Biochemist: This site poses a mixed chemical problem: polar strand backbone needs hydrogen-bond partners, while greasy and aromatic side chains nearby need cover from water. It belongs to a DUF4362 domain-containing protein from Paenibacillus, and the starting design is an 83-residue minibinder.

The target sequence is MFLIGCSAHLDQTNSYAAIINYNNQQYLGGQSVDIKQYTNIQSVGEIVQRVDAEVYPSAHLMSNAVDKGTKVFETSDHNLLIKQLNGEYQLFCPDDSGVKG

The starting binder is SNGVKIMREDVEIEREGEFANITIRVGYVVRDERGIPRLNRIRLRFRMPYSPEVERKAEEFLDYILRKIYEEGAKPDFRLTLQ

Structural biologist: All structures and effects on binding here are computed, not measured. The binder's third strand pairs with the target's backbone between His9 and Ala17. Each trial makes one replacement in the binder and is compared with the baseline, the best design so far.

Biochemist: What does Ile36Val, in the third strand, do to binding?

Structural biologist: It is predicted to weaken it. Valine still rests against the target's Tyr16, but binder Arg34 loses its hydrogen bond to that residue. The smaller side chain may cover the ring less well.

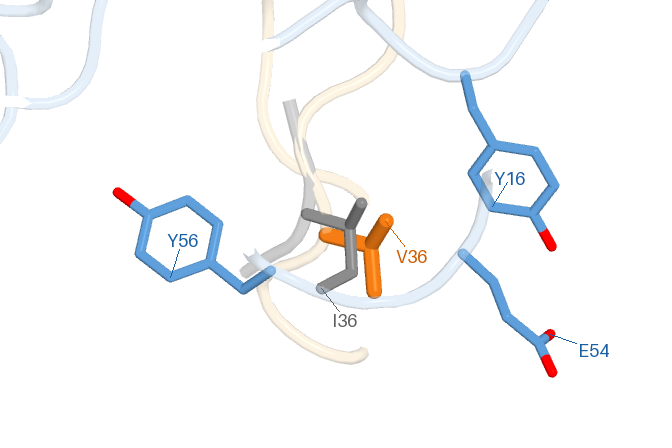
Ile36Val, with the old side chain gray, the new one orange, and target Tyr16, Glu54 and Tyr56 blue. These views use one predicted model apiece and draw its polar contacts as dashes; the description keeps to bonds found in a majority of the models.

Biochemist: How does Ile42Gly, further along that strand, change affinity?

Structural biologist: It is expected to lower it sharply. Isoleucine only grazes target Leu10, Asp11 and Gln12, yet with glycine the binder cannot be placed reliably. Glycine's flexibility probably undermines the pairing strand.

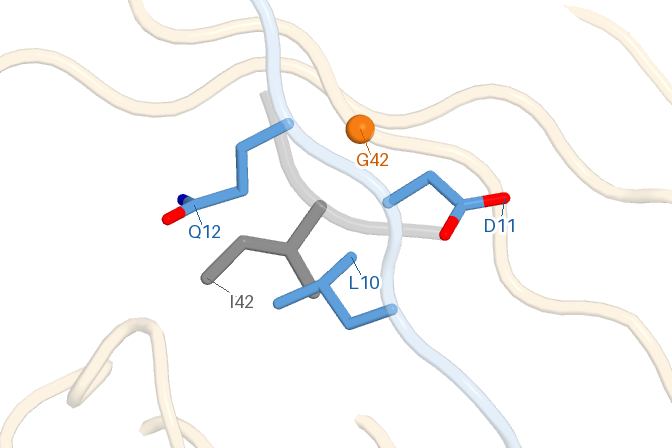
Ile42Gly beside target Leu10, Asp11 and Gln12.

Biochemist: What is the predicted consequence of Pro37Val?

Structural biologist: Decline. This third-strand proline lies against target Ile19, Leu28 and Tyr56. Valine keeps the backbone hydrogen bond to target Ala17 and adds packing there, but loses Leu28. The proline ring seems to fit this hydrophobic patch better.

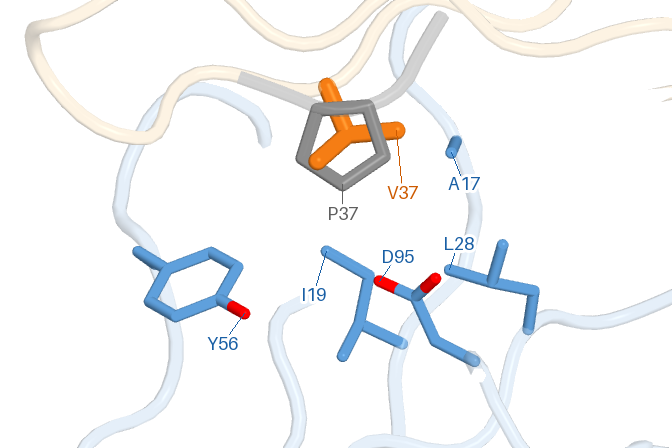
Pro37Val among target Ala17, Ile19, Leu28 and Tyr56.

Biochemist: Is Arg43Pro favourable or unfavourable?

Structural biologist: Strongly unfavourable in the prediction. In the third strand, arginine makes both a backbone hydrogen bond and a salt bridge with target Asp11. Proline has neither an amide hydrogen nor a charge, which may explain why no convincing complex emerges.

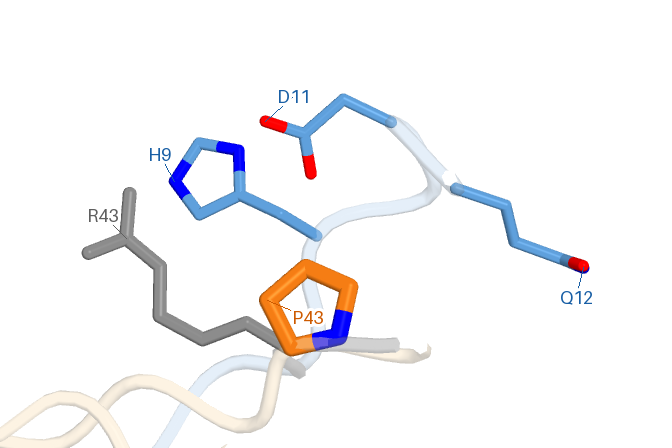
Arg43Pro beside target His9, Asp11 and Gln12.

Biochemist: How would Arg34Ile, in a loop, change engagement with the target?

Structural biologist: It weakens the modelled engagement. Arginine hydrogen-bonds to target Tyr16, whereas isoleucine, whose side chain cannot make that bond, finds no lasting contact.

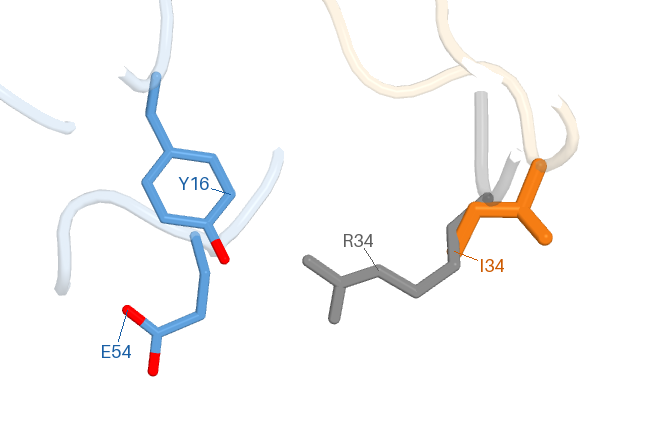
Arg34Ile near target Tyr16 and Glu54.

Biochemist: What does Ile36Tyr do to binding?

Structural biologist: Predicted binding weakens. The side chain trades packing on target Tyr16 for Tyr56, and binder Arg34 loses its hydrogen bond to Tyr16. The ring appears to shift the contact without extending it.

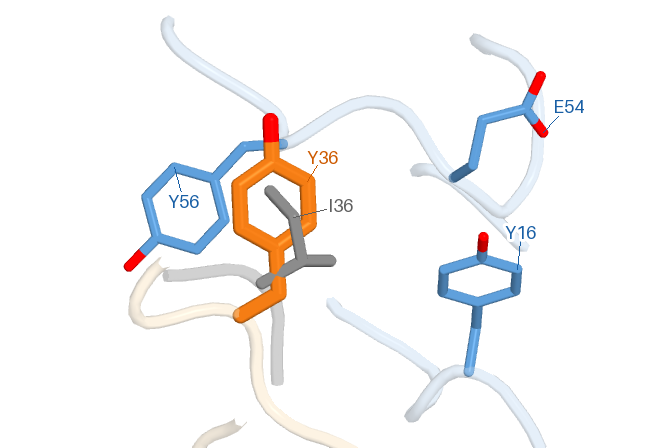
Ile36Tyr with target Tyr16, Glu54 and Tyr56.

Biochemist: How does Arg38Pro change affinity?

Structural biologist: Computed affinity falls steeply. From the third strand, arginine lies along target Asn14, Ser15 and Tyr16 and hydrogen-bonds to each. With proline there is no dependable bound arrangement, plausibly because those bonds go and consecutive prolines distort the strand.

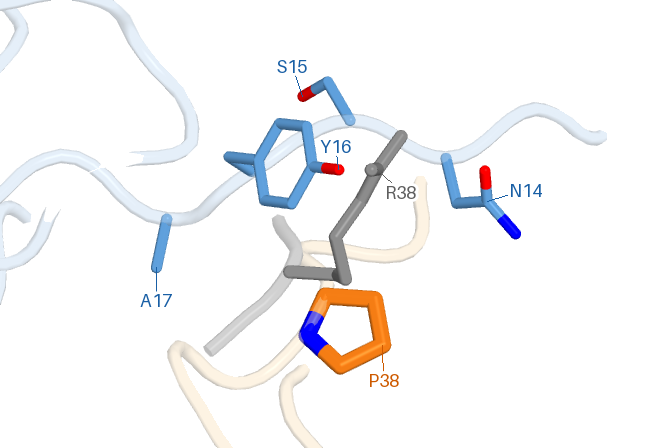
Arg38Pro alongside target Asn14, Ser15, Tyr16 and Ala17.

Biochemist: How would you sum up Pro37Ile?

Structural biologist: A predicted decline. Isoleucine keeps target Ile19 and Leu28 and adds packing on Ala17 and Val99, but leaves Tyr56. As with valine, binder Arg34 and Arg38 lose hydrogen bonds to target Tyr16 and Ser15, respectively. Proline's rigidity may help position its neighbours.

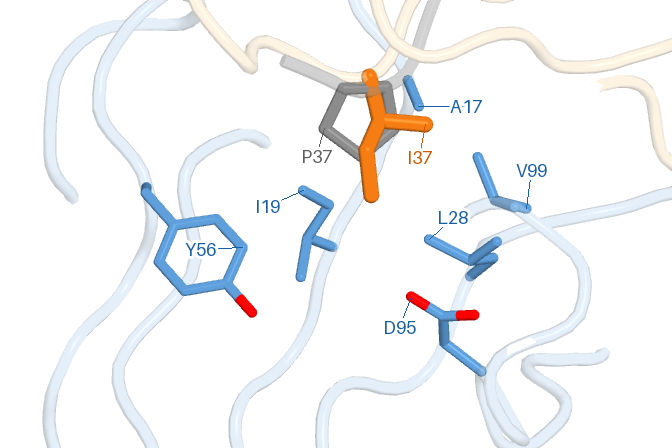
Pro37Ile among target Ala17, Ile19, Leu28, Tyr56 and Val99.

Biochemist: Is Val29Leu, in the second strand, favourable or unfavourable?

Structural biologist: Very unfavourable, as modelled. Valine sits against target Leu28, while the leucine variant has no trustworthy placement. Both are hydrophobic, so leucine's extra bulk or lower strand preference may be responsible.

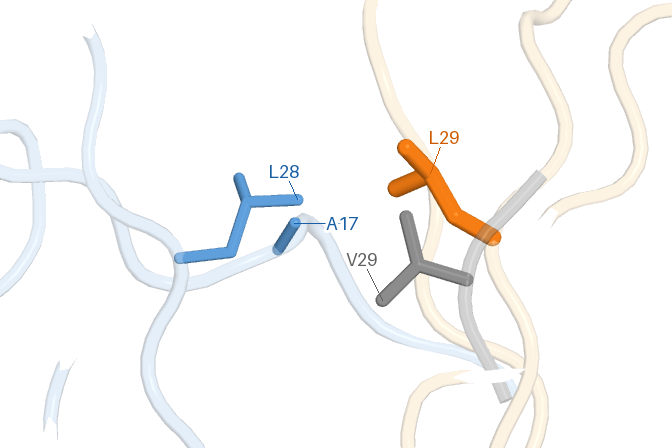
Val29Leu near target Ala17 and Leu28.

Biochemist: How would Met7Asn, in the first strand, change engagement?

Structural biologist: It greatly weakens predicted engagement. Methionine also covers target Leu28, and with asparagine the binder's position becomes uncertain. A short polar amide is presumably a poor partner for leucine. The starting design remains the baseline.

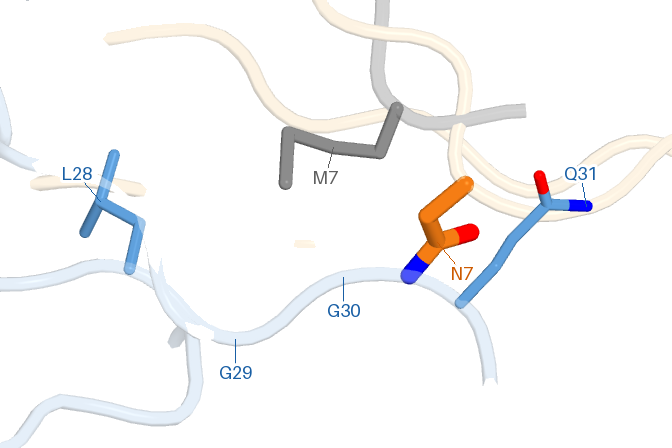
Met7Asn beside target Leu28, Gly29, Gly30 and Gln31.

Biochemist: What does Asp10Glu, also in the first strand, do to binding?

Structural biologist: It strengthens predicted binding and joins the baseline. Neither side chain holds a steady target contact, so direct contacts do not explain it. Elsewhere, binder Asn40 settles against target Asn14, and binder Phe78 and Arg79 gain hydrogen bonds to target Gln12, although Phe78 leaves target Leu10.

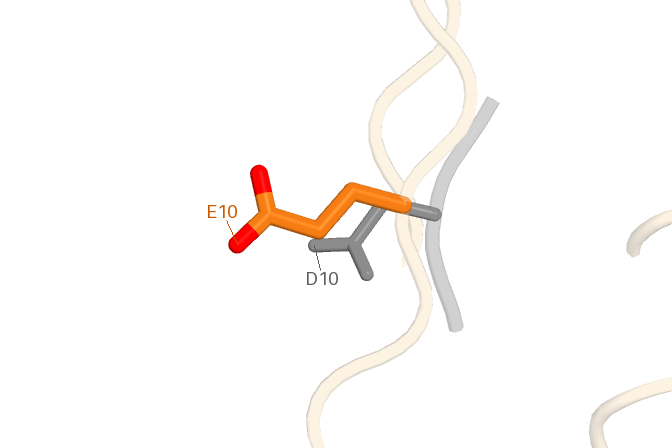
Asp10Glu, with no target residue close enough to be drawn.

Biochemist: How does Arg47Pro change affinity?

Structural biologist: It is expected to leave it about the same, so the baseline stays. Arginine only brushes target Ser7, and proline only brushes Ile4. This third-strand position lies beyond the backbone pairing with the target, which may be why proline is tolerated.

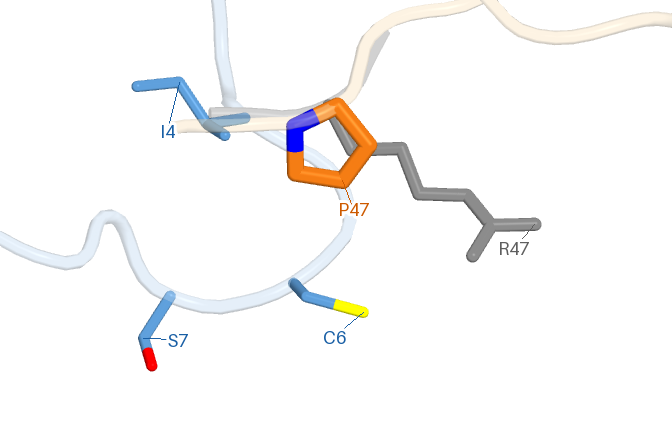
Arg47Pro near target Ile4, Cys6 and Ser7.

Biochemist: Briefly, what is the binding consequence of Arg47Asn?

Structural biologist: None of note is predicted. Like arginine, asparagine scarcely reaches target Ser7. Binder Phe46 and Phe61 gain packing on target Ile4, and binder Tyr64 on target Phe2, without evident benefit. The replacement is not kept.

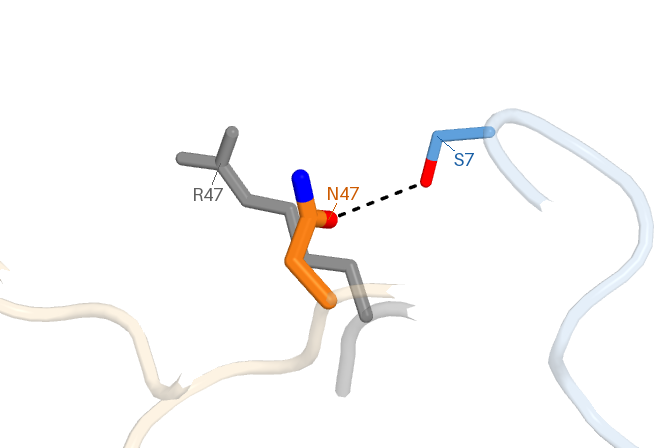
Arg47Asn near target Ser7.

Biochemist: Is Ile36Phe favourable or unfavourable?

Structural biologist: Favourable in the prediction, and it is carried forward. In this baseline, isoleucine touches target Tyr16 and Tyr56. Phenylalanine keeps both and reaches Ile19, Glu54 and Val55. The backbone of binder Gly35 gains a hydrogen bond to target Tyr56, while binder Lys5 loses its bond to target Pro94. The nonpolar ring seems to fill this patch. Tyrosine's hydroxyl may hinder the same fit, though that trial has a different baseline.

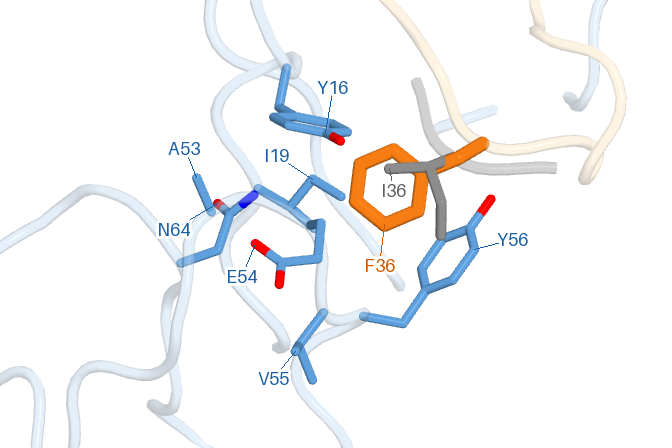
Ile36Phe among target Tyr16, Ile19, Glu54, Val55 and Tyr56.

Biochemist: How would Arg8Tyr, in the first strand, change engagement?

Structural biologist: It strengthens modelled engagement and enters the baseline. Arginine leans on target Gln31, while tyrosine covers Gly30 too. Glycine leaves its backbone accessible, which probably suits a flat ring. Binder Glu10 and Val29 also pick up packing on target Gln31 and Leu28, respectively.

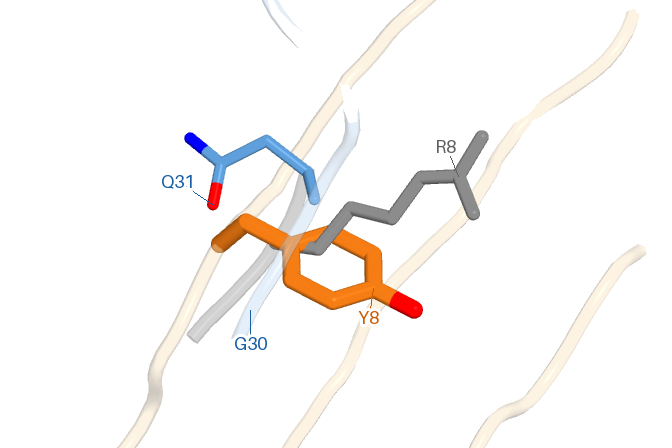
Arg8Tyr beside target Gly30 and Gln31.

Biochemist: What does Ile42Phe do to binding?

Structural biologist: It is predicted to weaken it and is not kept. Isoleucine now rests on target Gln12, whereas phenylalanine turns to target Leu10, and binder Phe78 and Arg79 lose their hydrogen bonds to Gln12. Taken with the glycine trial, this suggests that a medium-sized, beta-branched residue suits the strand here.

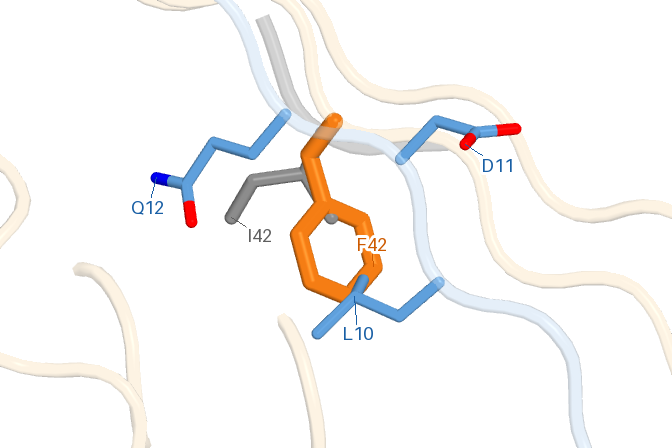
Ile42Phe beside target Leu10, Asp11 and Gln12.

Biochemist: How does Tyr8His change affinity?

Structural biologist: It lowers the expected affinity, so tyrosine stays. Histidine keeps target Gln31 but loses Gly30, perhaps because its ring is too small to span both. Binder Glu10 also loses target Gln31, and binder Tyr64 loses target Phe2.

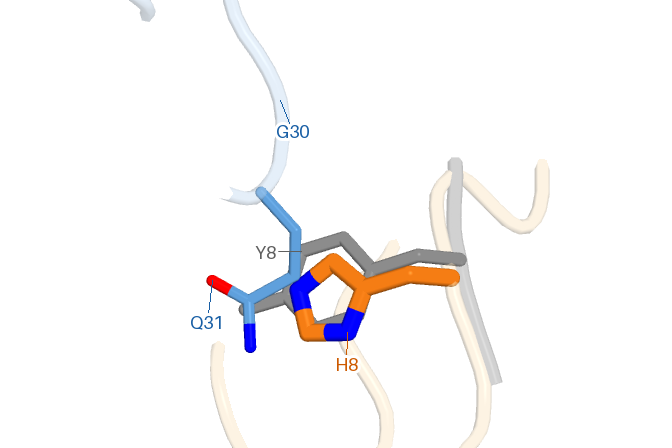
Tyr8His beside target Gly30 and Gln31.

Biochemist: Which design ranks best overall?

Structural biologist: The one carrying Arg8Tyr, Asp10Glu and Ile36Phe. It ranks far above the start in predicted binding, and its interface is modelled with confidence.

Its sequence is SNGVKIMYEEVEIEREGEFANITIRVGYVVRDERGFPRLNRIRLRFRMPYSPEVERKAEEFLDYILRKIYEEGAKPDFRLTLQ

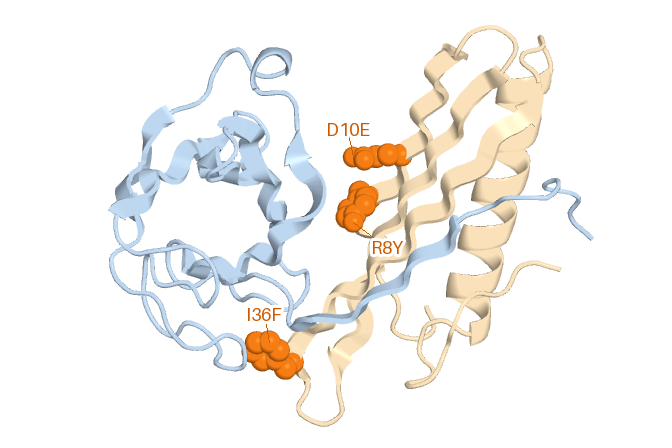
The whole final complex, with the target pale blue, the binder pale orange and the side chains that differ from the start as orange spheres.

Biochemist: What does this target want from a binder?

Structural biologist: The predictions favour an intact pairing strand, with binder residues 37, 39, 41, 43 and 45 bonded to the target's backbone. Along it they prefer rigid Pro37, beta-branched Ile42, Arg38 for hydrogen bonding to target Asn14, and Arg43 opposite the charge of target Asp11.

Around that strand, they favour closely fitted packing: binder Phe36 against target Tyr16 and Tyr56, binder Met7 and Val29 on target Leu28, and binder Tyr8 across target Gly30 and Gln31. They also prefer glutamate at binder position 10, for unclear reasons, and arginine over isoleucine at 34, while 47 tolerates both replacements tried.

They argue against proline at 38 or 43, glycine at 42 and a short polar residue at 7. Added bulk needs to fit, since leucine at 29, tyrosine at 36 and phenylalanine at 42 all lower predicted binding.